The nanobody covered a mostly helical patch of Tai4, a type VI secretion system amidase immunity protein from Neisseria, where aromatic and polar side chains lie beside a short, glycine-rich loop.

Target sequence: MKQMLSIFLLLAIYILPAHAQQDSLLERRKLLQNWGFSHCLYHFGEGKWLKEDVGAASGVYFQAGGHQAPAYQAIKKFINNAMINSKETDSQNNKLIFYKCLKIYNSNEYKRMIKKMDKYS

Starting nanobody: QVQLQESGGGLVQPGGSLRLSCAASGTIISLNYVGWYRQAPGKERELVASINSRGNTLYAESVEGRFTISRDNVKNTLYLQMNSLKPEDTAMYYCRDFNTNSWGQGTQVTVSS

Predicted complex (target, then binder):
Amino acid sequence: MKQMLSIFLLLAIYILPAHAQQDSLLERRKLLQNWGFSHCLYHFGEGKWLKEDVGAASGVYFQAGGHQAPAYQAIKKFINNAMINSKETDSQNNKLIFYKCLKIYNSNEYKRMIKKMDKYS
Amino acid sequence: QVQLQESGGGLVQPGGSLRLSCAASGTIISLNYVGWYRQAPGKERELVASINSRGNTLYAESVEGRFTISRDNVKNTLYLQMNSLKPEDTAMYYCRDFNTNSWGQGTQVTVSS
């Protein structure tokens, strides 16, 4: 009986890390990072289909997310400011919203901002 | 299945406050992913505030700092505290349960002098 209980405790320990990995810090950062991309397309993008789809996507990332409200507010402010200050896209008469949002998403500045939000996780 | 009913709307002066309630009833009620939407005449319905299953909240930029969403899982009720109300907050307000995609019938909020 004691030896069988010890075996179950060891198995439970191995099962617990798998659950913790699903809620890891890296996973929470990715959900917030992707939420920000969805926000960028929703706020600055045009067209009913696009806004409906990225609005739904933002809900998926928020539903699964692990941050408190100040994190989302900070990410919104960062993205909105970066989009307003983007000047390289005026020359072609296209707004290039997808390009700009993706450029911000891949930027080191954005990745550093995502890490700063750990204090709200 | 869940049924949702909003209450607490009304006419209020700019700068005033209202507290909206959304009572949930039905066979299985969790209220673990729920939110408030609003729709002004001629505009699309927009998300105002939501609470996810972990209790974290998200607000529209236009209401951040003025509105507070909360829930009481004992009373199966969702709340929206609205402070510093502005004329642009005038709308029909709806609660939604995202898991069941259920909507209430709405409660009117009118902010006018």

Numbering is sequential along each chain, without an antibody scheme. CDR2 supplied most of the starting interface, around target Phe62 and Gln63, with help from CDR1 and the framework. Every structure and outcome here was computed, and none was measured at the bench. Each variant was made from the best design so far, the parent.

## Variant 1: Tyr59Trp

Binder Tyr59, in CDR2, rested on target Ala69, and its backbone hydrogen-bonded to target Lys76. Relative to the parent, Tyr59Trp weakened the predicted association. The tryptophan kept Ala69 and reached target Gln73, which took over the backbone bond and lost its contact with binder Glu64. The larger ring may have disturbed this edge of the interface.

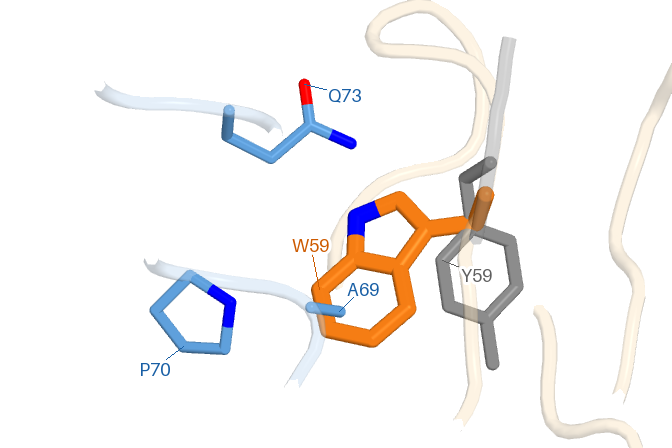
Tyr59Trp beside target Ala69 and Gln73, with the old side chain gray, the new one orange and target residues blue. Here and below, any dashes link polar atoms that lie close in one sampled model; a bond that most other predictions lack is treated as absent in the text.

## Variant 2: Tyr33Ser and Asn52Tyr

Binder Tyr33 (CDR1) and Asn52 (CDR2) both lay against target Phe62 and Gln63, and Asn52 hydrogen-bonded to the target backbone at Phe62 and Gly65. With both substitutions, binding was expected to fall sharply. No reliable pose emerged, and either the lost ring at 33 or the added bulk at 52 could have been responsible.

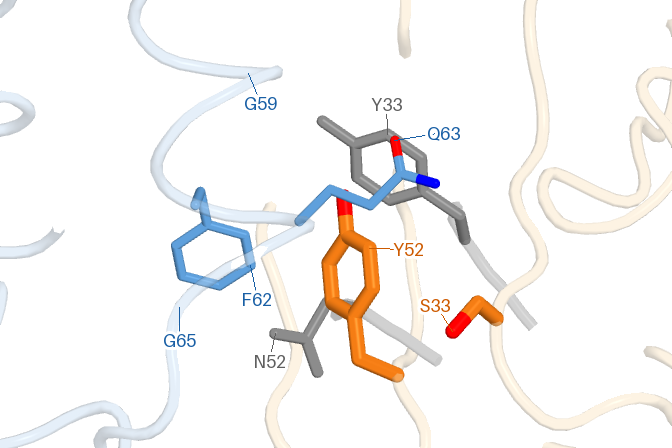
Tyr33Ser and Asn52Tyr with target Phe62, Gln63 and Gly65.

## Variant 3: Ser53Pro and Asn56Arg

In CDR2, Ser53 grazed target Gln63 and Asn56 leaned on target His67. Per the model, the pair probably impaired recognition severely. The binder could not be placed with confidence. Proline restricts the backbone and arginine adds length and charge, but their effects could not be separated.

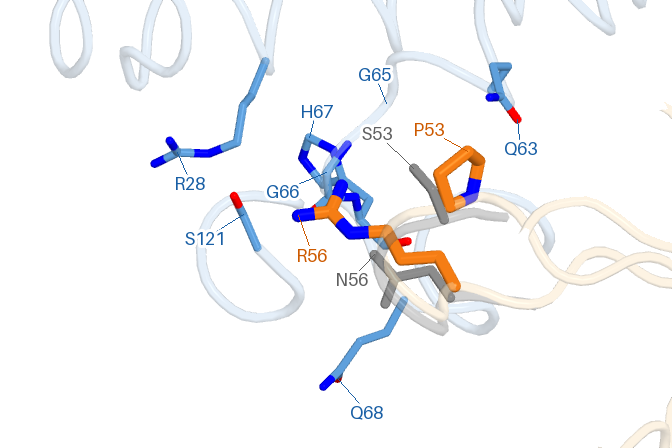
Ser53Pro and Asn56Arg laid onto the parent's pose, near target Gln63 and His67.

## Variant 4: Tyr33Arg

This substitution replaced only the binder ring lying on target Phe62 and Gln63. The change greatly decreased predicted affinity and left no dependable pose. A flexible, charged side chain was presumably a poor stand-in for a flat ring against phenylalanine.

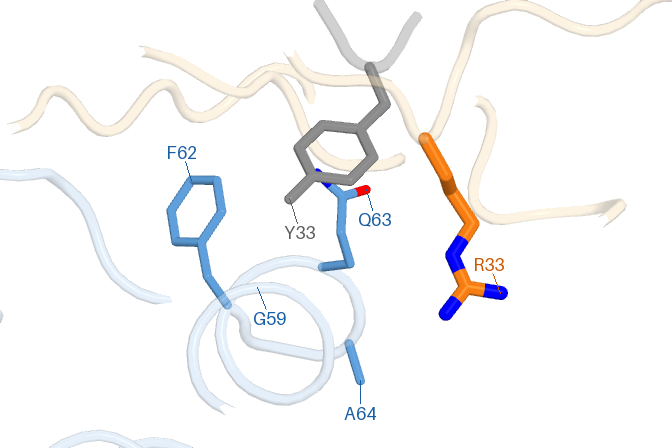
Tyr33Arg with target Gly59, Phe62 and Gln63.

## Variant 5: Tyr33Asn

Here the same ring gave way to a small amide. What Tyr33Asn produced was much weaker modelled binding, again without a settled pose. Asparagine can hydrogen-bond, but it probably offered too little surface to cover target Phe62 and Gln63.

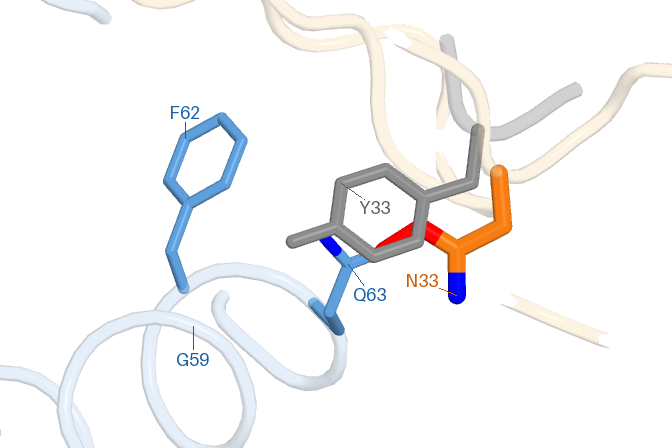
Tyr33Asn beside target Gly59, Phe62 and Gln63.

## Variant 6: Asn52Asp and Leu58Pro

Binder Asn52 bonded to the target backbone, while Leu58, also in CDR2, nestled among target Trp35, Phe62 and Tyr72. Together the substitutions greatly weakened the predicted association, and the pose became uncertain. Either could have done it: aspartate lacks the amide's hydrogen-bond donor, and proline shortens the hydrophobic reach while constraining the backbone.

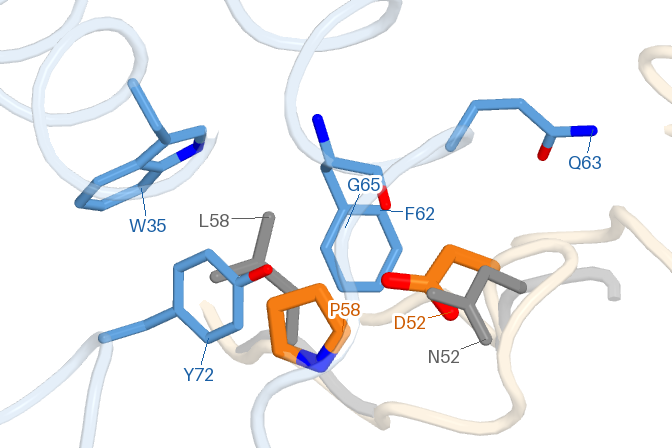
Asn52Asp and Leu58Pro laid onto the parent's pose, with target Trp35, Phe62 and Tyr72.

## Variant 7: Arg54Thr

Arg54, in CDR2, only brushed target Arg28, Ala64, Gly65 and Gly66. With threonine there, binding was expected to drop far below the parent's. No trustworthy pose remained. Such light contacts hardly explain the loss, though a short, branched residue might not suit this turn.

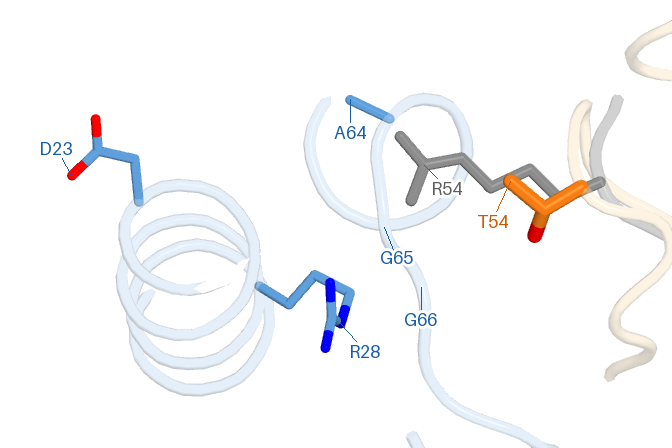
Arg54Thr near target Arg28, Ala64, Gly65 and Gly66.

## Variant 8: Arg54Trp and Thr57Asn

Binder Arg54 was now changed along with CDR2's Thr57, which skimmed target Phe62, Ala69 and Tyr72. Per the model, recognition probably suffered badly. The binder found no convincing placement. A bulky indole may fit poorly beside the target loop, but the asparagine could also have contributed.

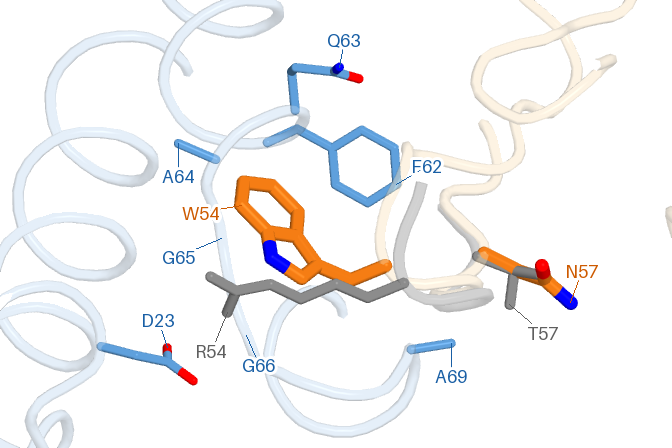
Arg54Trp and Thr57Asn laid onto the parent's pose, near target Phe62, Gly65 and Ala69.

## Variant 9: Asn56Lys

Binder Asn56 sat against target His67. The change to lysine sharply decreased predicted affinity and left the pose unresolved. Taken with the earlier variant containing arginine here, this suggested that the site disfavors long, positive side chains.

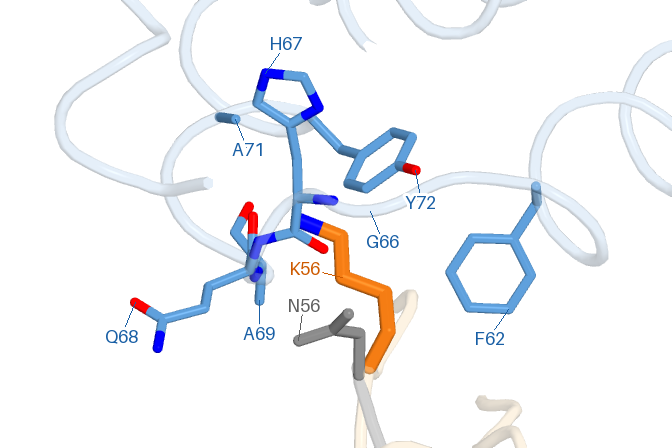
Asn56Lys laid onto the parent's pose, beside target His67 and Gln68.

## Variant 10: Thr57Ala

Binder Thr57 made only glancing contact with target Phe62, Ala69 and Tyr72. What Thr57Ala produced was tighter predicted binding, and the variant became the parent. Alanine touched the same residues just as lightly, so the contacts do not explain the gain. Perhaps a smaller side chain let the strand settle more comfortably.

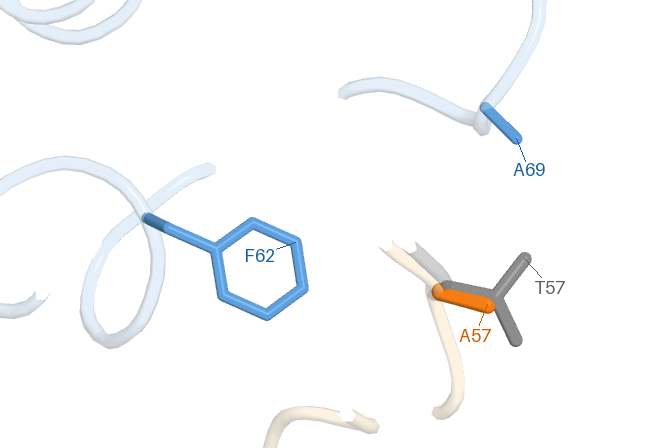
Thr57Ala with target Phe62 and Ala69.

## Variant 11: Asn52Leu

The amide of binder Asn52 bonded to the backbone of target Phe62 and Gly65. Relative to the new parent, Asn52Leu weakened the computed association drastically, leaving no credible pose. Leucine is similar in size but its side chain cannot hydrogen-bond, so polarity probably mattered here.

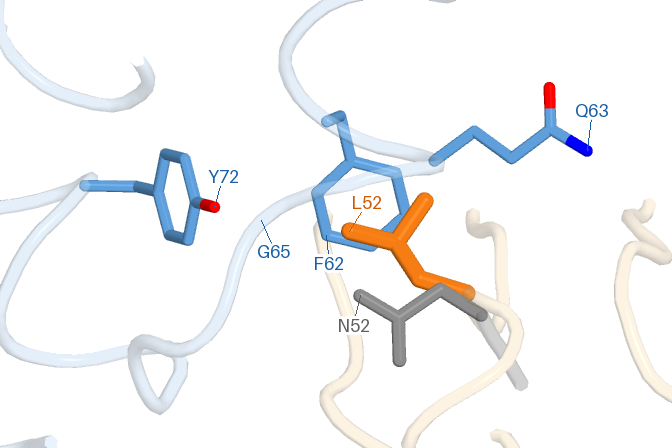
Asn52Leu laid onto the parent's pose, with target Phe62, Gln63 and Gly65.

## Variant 12: Arg54Lys

In this parent, binder Arg54 lay on target Gly66, close to the like charge of target Arg28. With lysine, binding was expected to increase, and the substitution was carried forward. Lys54 hydrogen-bonded to the backbone of target Ala64 and Gly65, while binder Asn52 gave up its bond to Gly65. The compact ammonium group probably suited those carbonyls and eased the repulsion, while keeping a reach that threonine lacked.

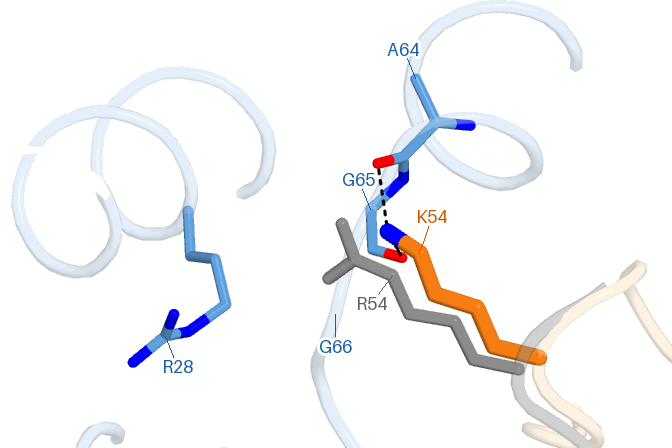
Arg54Lys among target Arg28, Ala64, Gly65 and Gly66.

## Variant 13: Tyr33Phe

Binder Tyr33 now hydrogen-bonded to the backbone of target Gly59, besides covering Phe62 and Gln63. Per the model, Tyr33Phe probably impaired recognition. The ring still touched all three, but the bond was gone. The loss was milder than with arginine or asparagine, suggesting that the ring did much of the work and the hydroxyl added to it.

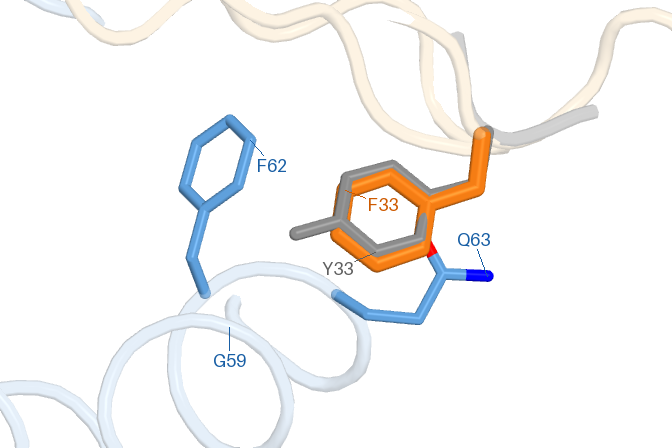
Tyr33Phe against target Gly59, Phe62 and Gln63.

## Variant 14: Tyr59Leu

Binder Tyr59 still rested on target Ala69, its backbone bonded to target Lys76. The change to leucine decreased predicted affinity. Both interactions disappeared, leaving a faint touch on Lys76. Since tryptophan also fared worse, tyrosine's particular size and shape seemed to suit this edge.

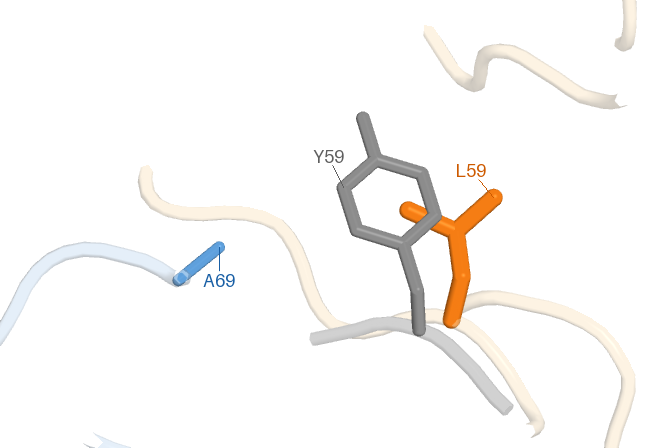
Tyr59Leu beside target Ala69.

## Variant 15: Ser50Gly and Ser53Asp

In CDR2, Ser50 scarcely reached target Phe62, while Ser53 now bonded to target Gln63 through both backbone and side chain. The pair produced much weaker modelled binding. Gly50 stayed marginal, Asp53 lost the Gln63 bonds, and binder Tyr33 and Lys54 lost theirs to target Gly59 and Gly65, respectively. New contacts from binder Asn52, Ala57 and Phe98 did not compensate. Losing the hold on Gln63 was a plausible cause, although glycine may also have loosened the strand.

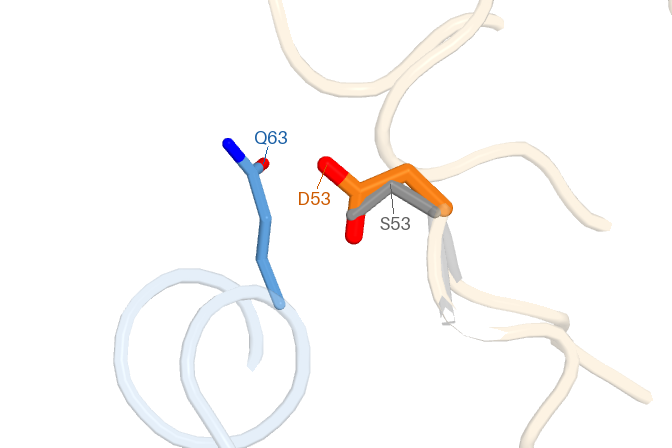
Ser53Asp beside target Gln63.

## Variant 16: Tyr33Leu and Asn52Thr

Binder Tyr33 and Asn52 bonded to the target backbone at Gly59 and Phe62, respectively. Replacing both greatly weakened the predicted association. Much of the local packing survived, and target Gln63 gained contacts with binder Asn32 and the Leu33 backbone, but both side-chain bonds vanished. Binder Lys54, Asn56 and Tyr59 also lost interactions, suggesting that the pair had shifted CDR2.

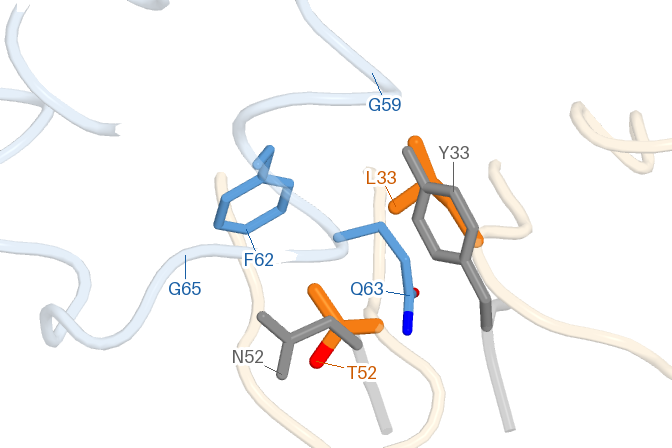
Tyr33Leu and Asn52Thr with target Gly59, Phe62 and Gln63.

## Variant 17: Ser50Ala and Phe98Pro

Binder Ser50 grazed target Phe62, and Phe98, in CDR3, had no consistent target contact. With both substitutions, binding was expected to rise, and this variant became the parent. Ala50 packed against Phe62, while Pro98 still made no lasting contact. Target Gln63 gained packing from binder Asn32 and a bond to the backbone of Tyr33, which lost its bond to target Gly59. A methyl plausibly suited the aromatic ring better than a hydroxyl, but proline may have helped indirectly.

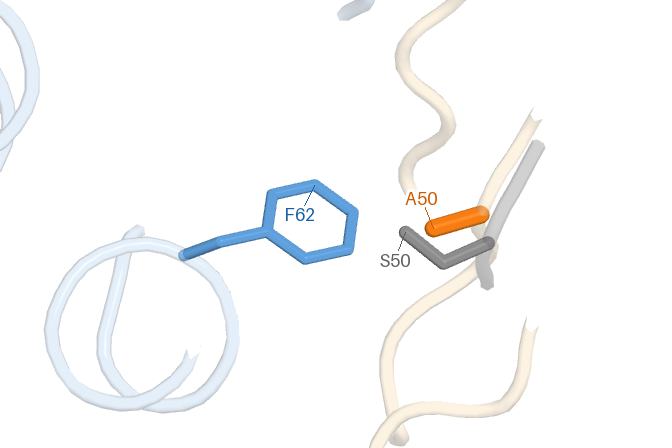
Ser50Ala beside target Phe62.

## Variant 18: Ser53Asp and Leu58Glu

Binder Ser53 held target Gln63, and Leu58 sat among target Trp35, Phe62 and Tyr72. Per the model, these substitutions probably impaired recognition severely. Asp53 lost the Gln63 bonds, Glu58 lost Tyr72, and binder Lys54 lost its bond to target Gly65. A carboxylate among aromatic rings was probably costly, though Ser53Asp had already appeared in another large loss.

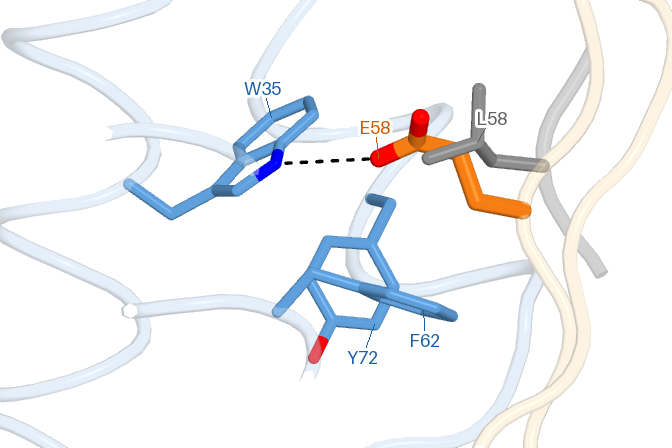
Leu58Glu among target Trp35, Phe62 and Tyr72.

## Variant 19: Ile28Thr

Ile28, in CDR1, made no persistent contact with the target. The change to threonine left predicted affinity about the same, and the parent was retained. Threonine did not engage the target either, as one would expect outside the interface.

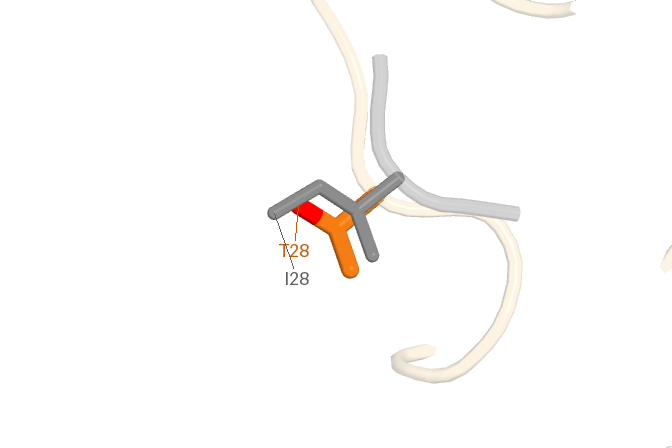
Ile28Thr, with no target residue close enough to be drawn.

## The final design and what Tai4 wants

The best design was variant 17, carrying Ser50Ala, Arg54Lys, Thr57Ala and Phe98Pro. Its predicted binding was far better than the starting nanobody's, and its interface was modelled with confidence.

Final nanobody: QVQLQESGGGLVQPGGSLRLSCAASGTIISLNYVGWYRQAPGKERELVAAINSKGNALYAESVEGRFTISRDNVKNTLYLQMNSLKPEDTAMYYCRDPNTNSWGQGTQVTVSS

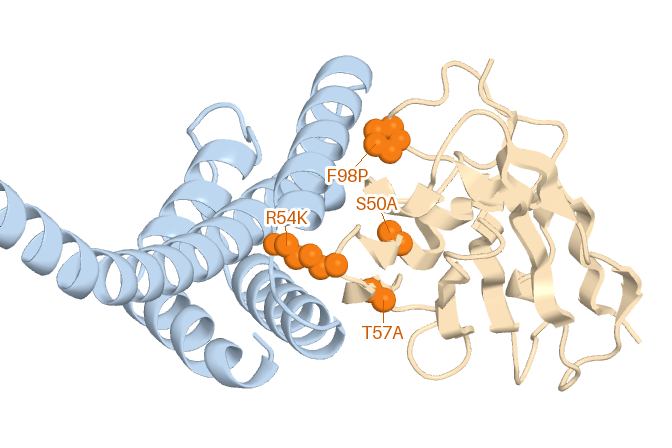
The final complex, with the target pale blue, the binder pale orange and side chains that differ from the start as orange spheres.

The predictions favor a binder that surrounds target Phe62 with nonpolar surface while hydrogen-bonding to Gln63 and the adjacent backbone. On the binder, that means tyrosine at 33 and leucine at 58 for packing, with asparagine at 52, serine at 53 and lysine at 54 for hydrogen bonds. Alanine at 50 is favored in combination with proline at 98. The evidence at 50, 53, 58 and 98 comes only from paired substitutions.

Toward the edge, they favor asparagine at 56 against target His67, a small alanine at 57, whose backbone paired with that of target Ala69, and tyrosine at 59. They argue against removing the ring at 33 or the amide at 52, placing a long cation at 56, or putting threonine at 54. Acidic residues or proline at 53 and 58 also look best avoided, since every variant containing them was predicted to bind far more weakly.